Fitting a nanobody loop to a sulfur carrier protein

A protein surface that mixes exposed hydrocarbon with charged groups poses a double problem: a binder must cover the nonpolar parts closely, while leaving each nearby charge either water or a polar partner. Such a site was the subject here, on the molybdopterin synthase sulfur carrier subunit from Chloracidobacterium. Every complex described was a computed model, and every outcome was a prediction drawn from such models, not a measurement.

The target had this sequence: MTVSTRLDIAVFGQCRALIGQPTASVQVSVPTTAAAVLAAVCRQYPQLAPFEGSLLVAVNEEYARPDTPIRAGDDVAVFPPIAGG

The starting binder, a nanobody of 126 residues, had this one: QVQLVESGGGLVQAGGSLRLSCAASGLTFSTYTMAWFRRAPGKEREFVAAISSSGGSTYYADSVKGRFTISRDHAKNTVSLQMNSLRPEDTAVYYCAAVELPTPSFVRMAIIYDYWGQGTRVTVSA

Residues were numbered sequentially along each chain, not by an antibody scheme. The starting interface came from the binder's third hypervariable loop, CDR3. Its Phe106 lay against target Ala10, Phe12, Ala58, Glu61, Asp75, Val76 and Ala77. Binder Met109, Ile111 and Ile112 gathered around target Phe79. Target Glu61 made hydrogen bonds with the backbone of binder Phe106 and Val107, and a salt bridge with binder Arg108. Each step edited the running best, which at first was this design.

Step 1 made F106T/I111R, and for this variant the predicted affinity declined sharply. Binder Phe106 had filled a broad, largely nonpolar patch, and Ile111 had rested on target Tyr63, Phe79 and Ile82. The variant could not be placed reliably, so its contacts were unknown. Threonine offers far less surface than phenylalanine, and arginine brings a charge to hydrophobic neighbours, so either edit could have done the damage.

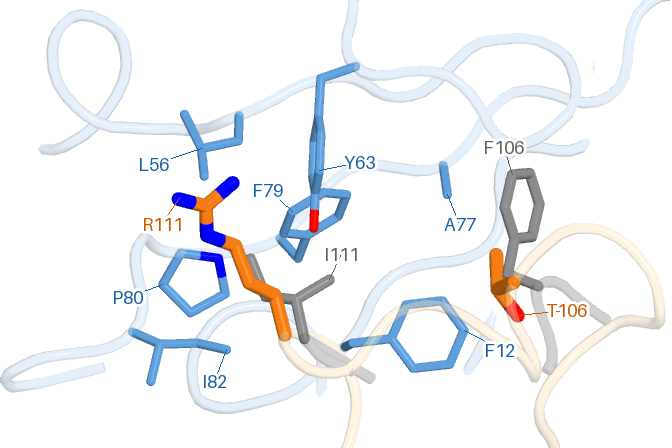
F106T/I111R is shown with target residues including Phe12, Tyr63, Phe79 and Ile82, with old side chains gray, new ones orange and target residues blue. Dashes in these pictures mark polar contacts in a single prediction; a bond that most other predictions lack is treated as absent in the text.

Carrying R108N/M109Y in step 2, the binder formed a predicted interaction far weaker than that of the running best. Binder Arg108 had paired with target Glu61, while Met109 had fitted among target Ala58, Glu61, Tyr63 and Phe79. No dependable binding mode emerged. Neutral asparagine cannot form a salt bridge, and a rigid tyrosine ring may not have fitted where a flexible methionine did.

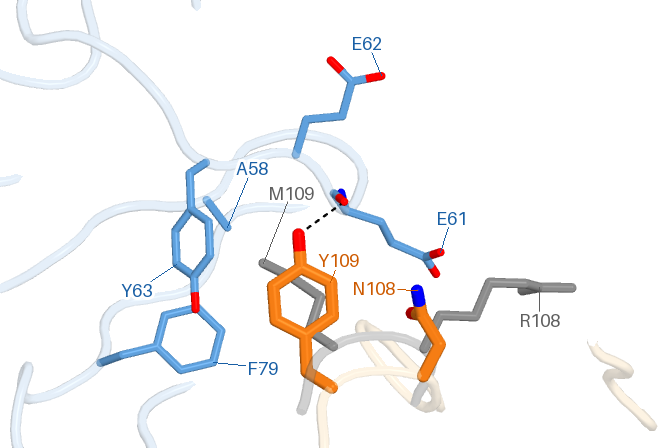
R108N/M109Y is shown with target Ala58, Glu61, Glu62, Tyr63 and Phe79.

In step 3 it was P102Y/F106E that was evaluated, and the result was a much looser predicted binder than the running best. Binder Pro102 had touched target Pro22, and Phe106 had sat beside target Glu61 and Asp75. The new complex was too uncertain to read, but glutamate would plausibly be repelled by those acids, and removing a proline may have loosened the loop.

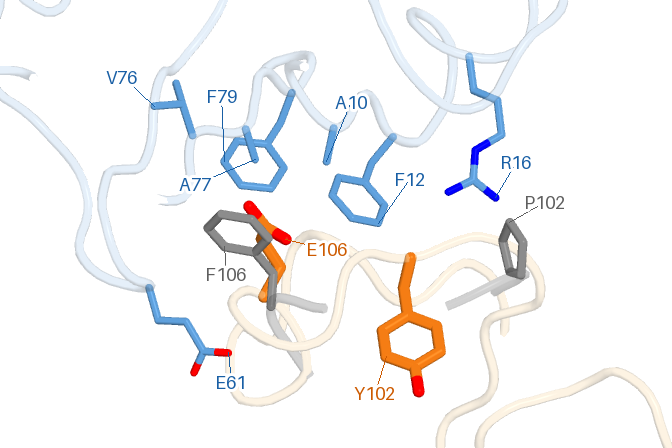
P102Y/F106E is laid onto the earlier design's pose, near target Ala10, Phe12, Arg16 and Glu61.

Step 4 set L101N/S105K against the running best, and the prediction came out worse. Binder Leu101 had leaned on target Phe12, whereas Ser105 had only grazed target Ala10, Phe12 and Glu61. Polar asparagine is a poorer partner than leucine for an aromatic ring, which might explain the loss. Without a trustworthy model, however, the lysine could not be cleared.

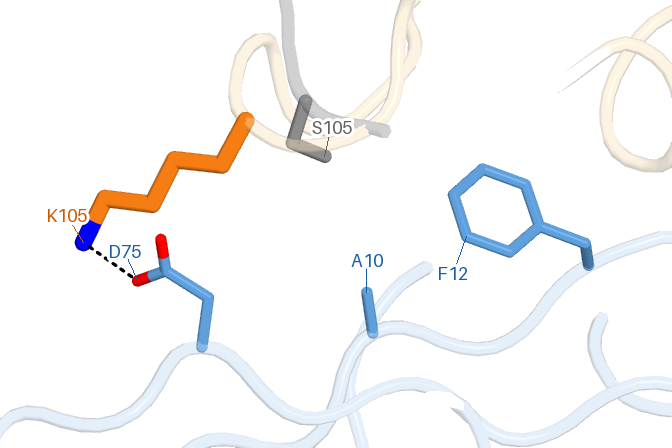
S105K is shown with target Ala10, Phe12 and Asp75.

Introduced into the running best in step 5, R108L/M109T produced a large loss in predicted binding. The variant found no settled position on the target. Leucine gave up the charge that had paired with target Glu61, and short, branched threonine probably could not span the distance from target Ala58 to Tyr63 and Phe79 as methionine had.

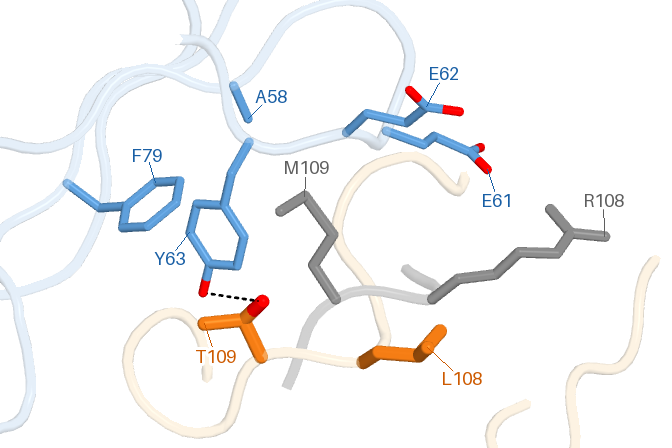
R108L/M109T is shown with target Ala58, Glu61, Glu62, Tyr63 and Phe79.

If L101W/F106R was made, as in step 6, binding was expected to be far poorer. Both original side chains had touched target Phe12, and neither replacement could be located with confidence. Arginine might seem suited to target Glu61 and Asp75, but the rest of that patch was alanine, valine and phenylalanine, where burying a charge is costly. The bulk of tryptophan may have added to the penalty.

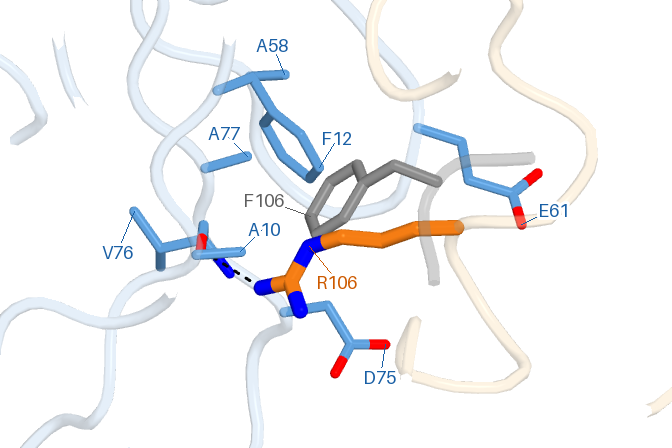
F106R is shown with target residues including Ala10, Phe12, Glu61 and Asp75.

For the M109G/I112F variant of step 7, computed affinity fell steeply. Binder Met109 had covered target Ala58, Glu61, Tyr63 and Phe79, and Ile112 had bridged target Phe12 and Phe79. The modelling gave no reliable arrangement. Glycine removes a side chain entirely and makes the backbone more flexible, a plausible cause, though its effect could not be separated from that of the new phenylalanine.

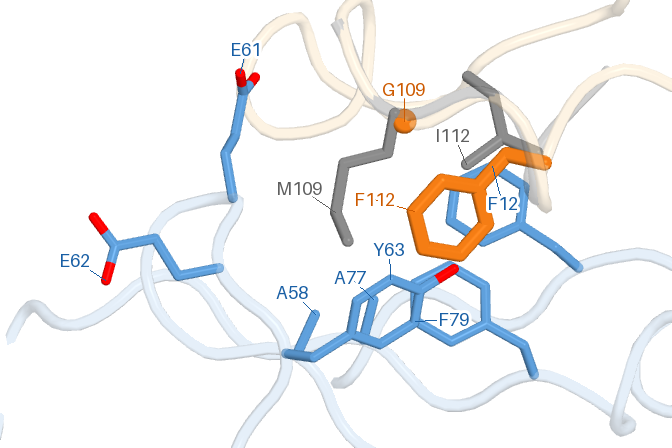
M109G/I112F is laid onto the earlier design's pose, near target Phe12, Ala58, Tyr63 and Phe79.

With F106N/I111F in step 8, the binder's modelled interaction was weaker than that of the running best. A small amide replaced the ring that had lain against target Phe12 and Ala77, while a ring replaced the isoleucine beside target Tyr63 and Phe79. The new contacts remained unresolved, but adding an aromatic group at one position apparently did not repay removing it from another.

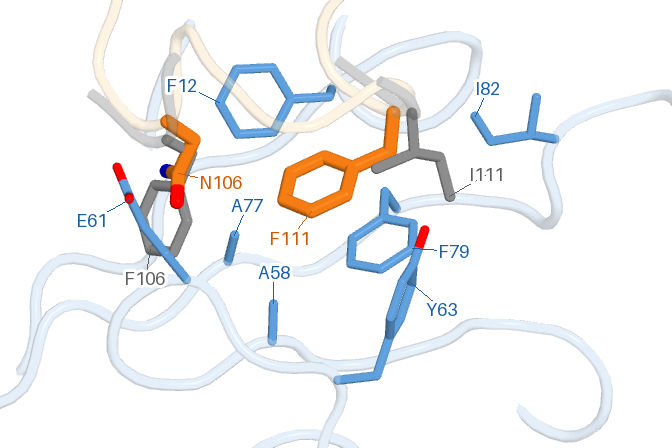
F106N/I111F is shown with target residues including Phe12, Tyr63, Ala77 and Phe79.

Step 9 evaluated F106P/D114N, which gave a far looser binder than the running best in the prediction. Binder Asp114 had only brushed target Gly13, whereas Phe106 had supplied both broad packing and a backbone hydrogen bond to target Glu61. Proline lacks a backbone NH and restricts the loop's shape, making it the likelier culprit, although no credible complex was available to check this.

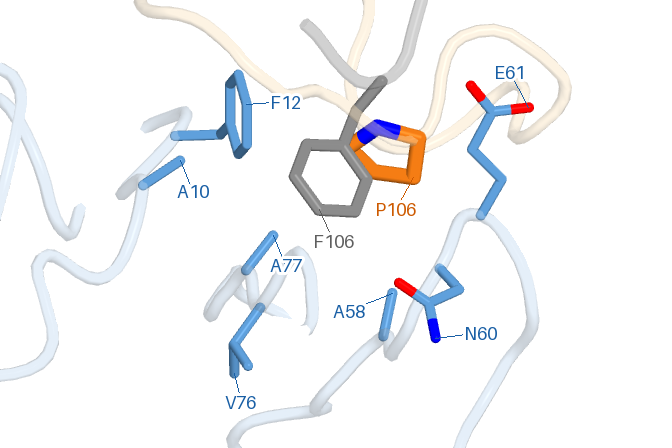
F106P is shown with target residues including Phe12, Ala58, Asn60 and Glu61.

Step 10 compared F106R/I111M with the running best, and predicted binding was much worse. The variant's placement was again uncertain. Methionine kept a nonpolar side chain for target Tyr63, Phe79 and Ile82, so suspicion fell mainly on putting arginine into the patch around target Phe12, an edit now seen in two large losses.

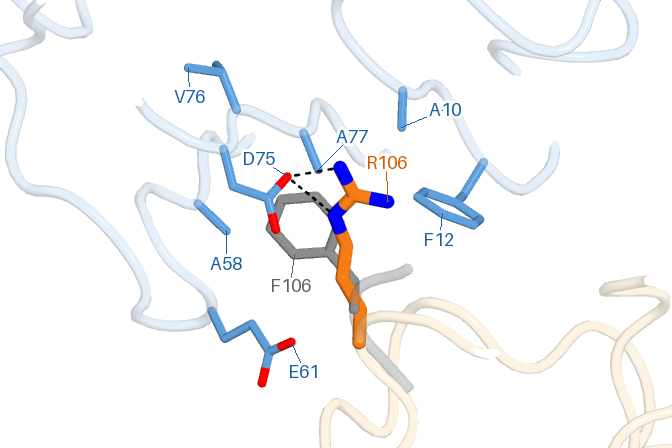
F106R is shown with target residues including Phe12, Asp75, Val76 and Ala77.

In step 11, S105T/F106M was introduced and produced a gain in predicted binding. Binder Met106 kept the contacts with target Phe12, Glu61, Asp75, Val76 and Ala77, though not those with Ala10 and Ala58. Thr105, like the serine before it, hardly met the target. Nearby, binder Arg108 gained packing and a backbone hydrogen bond with target Glu61. A pliable hydrophobic chain may have kept the patch covered while letting the loop settle, but the threonine could have contributed too. Both edits were carried forward into the new running best.

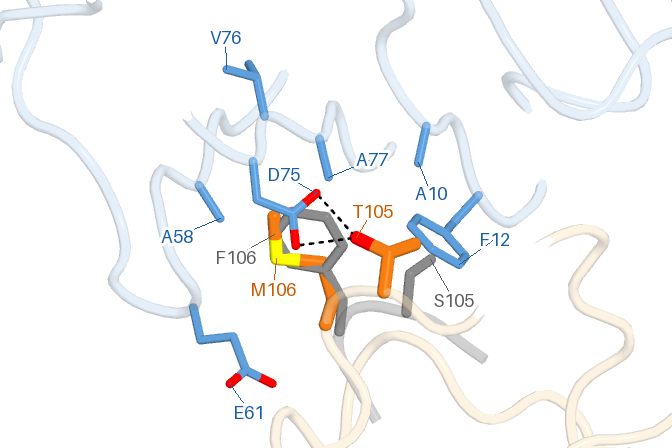
S105T/F106M is shown with target residues including Ala10, Phe12, Glu61 and Asp75.

When M106I/I112W was made in step 12, binding was predicted to be much poorer. Binder Ile106 kept only target Phe12 and Asp75. Trp112 retained target Phe12 and Phe79, added Ala58 and Ala77, and hydrogen-bonded to Glu61. New contacts also appeared with target Thr23, Ala83 and Gly85, but binder Arg108 lost its salt bridge to target Glu61, and binder Met109 left target Ala58. Branched isoleucine may have fitted badly, or the large indole may have displaced its neighbours. Either way, fresh contacts did not guarantee a better design.

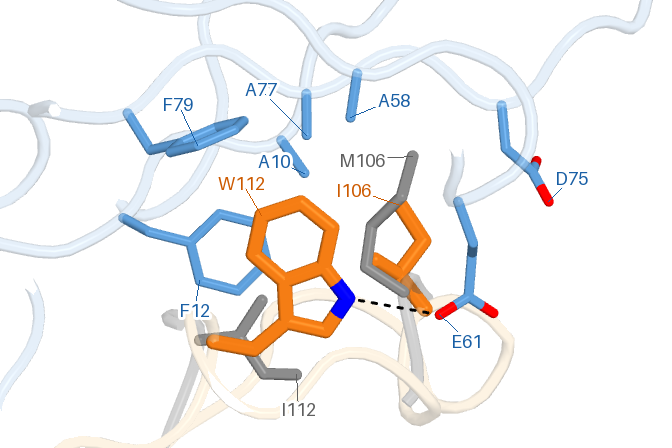
M106I/I112W is shown with target residues including Phe12, Ala58, Glu61 and Phe79.

For the T103P/I112F variant of step 13, predicted affinity improved. Binder Thr103 had made no lasting contact, but Pro103 rested on target Ala10. Phe112 kept target Phe12 and Phe79 and also reached Ala77. Binder Thr105, Met106 and Ile111 gained target Asp75, Ala10 and Ala83 respectively, while binder Leu101 lost target Phe12 and Met106 lost target Glu61 and Ala77. Proline may have stiffened the loop in a useful shape, and phenylalanine plausibly suited its aromatic neighbours. The result also suggested that glycine had been the main trouble in step 7. This variant became the running best.

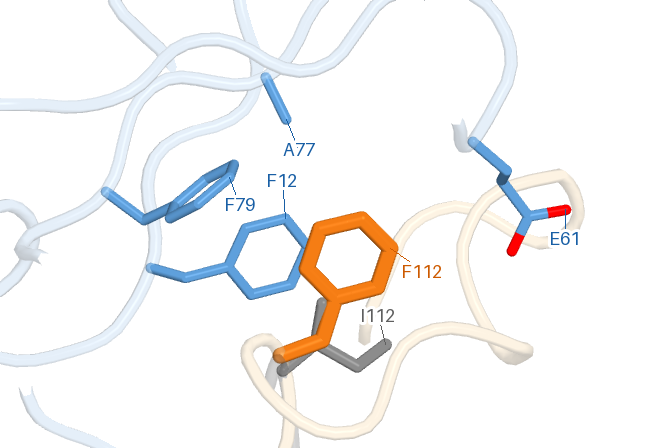
I112F is shown with target Phe12, Glu61, Ala77 and Phe79.

Carrying L101R/P104K in step 14, the binder had a weaker predicted interaction than the running best. Binder Leu101 had by then only skimmed target Arg16, and Arg101 made a backbone hydrogen bond to it. Lys104, like the proline it replaced, found no steady partner, and binder Thr105 lost its packing on target Asp75. That loss, or the placing of two arginines near each other, may have outweighed the new bond.

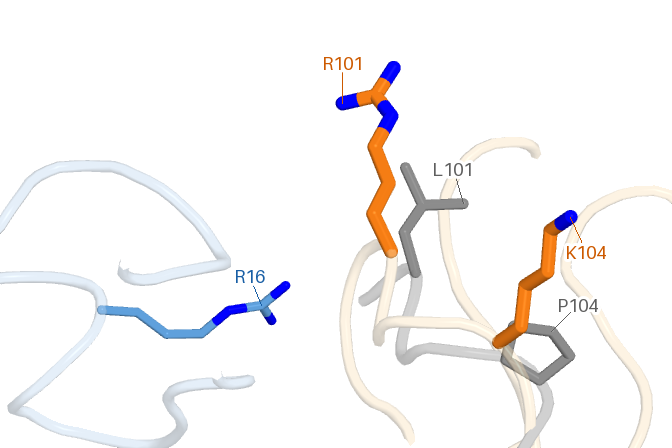
L101R/P104K is shown with target Arg16.

It was E100Q/M109R that was evaluated in step 15, and the resulting binder was predicted to be far looser than the running best. Binder Glu100 had bonded to target Arg16 through its backbone, which glutamine could in principle also do. Met109 had lain on target Ala58, Glu61 and Tyr63. No convincing pose was obtained, but exchanging that snug methionine for a larger, charged side chain seemed the more probable cause.

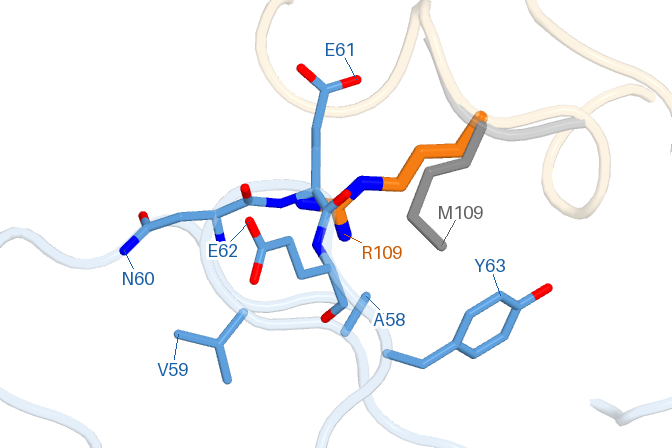
M109R is laid onto the earlier design's pose, near target Ala58, Glu61, Glu62 and Tyr63.

Step 16 set P104K/T105N against the running best, and the prediction came out better. Binder Pro104 had lacked a stable contact, but Lys104 packed against target Asp75, formed a salt bridge with it, and hydrogen-bonded to the backbone of target Asp8. Binder Asn105 gave up threonine's packing and hydrogen bond with target Asp75 and merely grazed Glu61. Binder Pro103 gained target Pro22 and Thr23, and Met109 gained target Glu62. The same lysine had found no partner in step 14, so replacing Thr105 may have freed the aspartate for it, although the two variants also differed at binder position 101. Both edits were kept.

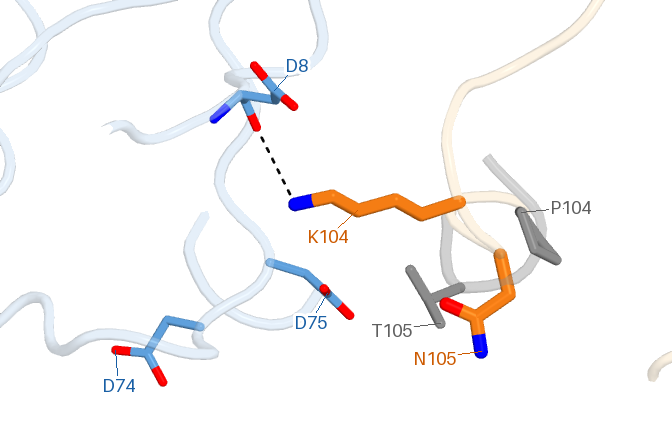
P104K/T105N is shown with target Asp8, Asp74 and Asp75.

That variant was the overall best. It differed from the start by T103P/P104K/S105N/F106M/I112F, was predicted to bind far better, and had a confidently modelled interface.

Its sequence was: QVQLVESGGGLVQAGGSLRLSCAASGLTFSTYTMAWFRRAPGKEREFVAAISSSGGSTYYADSVKGRFTISRDHAKNTVSLQMNSLRPEDTAVYYCAAVELPPKNMVRMAIFYDYWGQGTRVTVSA

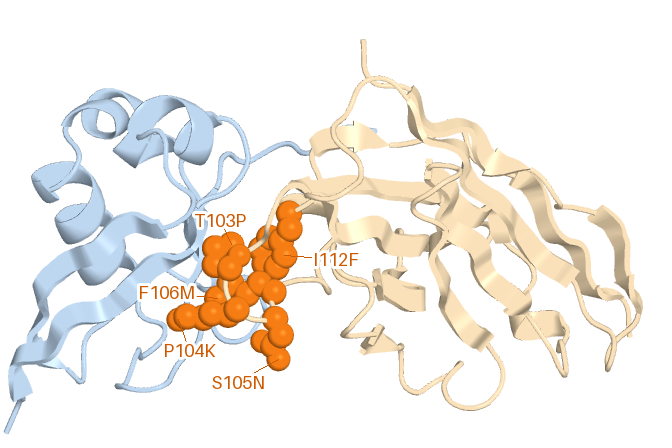
The whole final complex is shown with the target pale blue, the binder pale orange and the side chains that differ from the start as orange spheres.

Because edits always came in pairs, preferences at single positions remained inferences. The predictions favored a CDR3 that spread nonpolar side chains over target Phe12, Phe79 and their surroundings. Binder position 106 did best with methionine, covering target Ala10, Phe12, Asp75 and Val76, with phenylalanine also workable. Position 109 favored methionine against target Ala58 and Tyr63, position 111 isoleucine against target Phe79 and Ile82, and position 112 phenylalanine between target Phe12 and Phe79. Around this core, the models favored prolines at binder positions 102 and 103, a lysine at 104 with access to target Asp75, and backbone hydrogen bonds from binder Glu100 to target Arg16 and from binder Val107 and Arg108 to target Glu61.

The predictions disfavored variants with a charged, polar, beta-branched or proline residue at binder position 106, and every tested replacement of binder Leu101, Arg108, Met109 or Ile111. They also disfavored the variant with tryptophan at 112. Overall, they favored a closely fitted hydrophobic centre, with added charge kept to the rim where it had a partner within reach.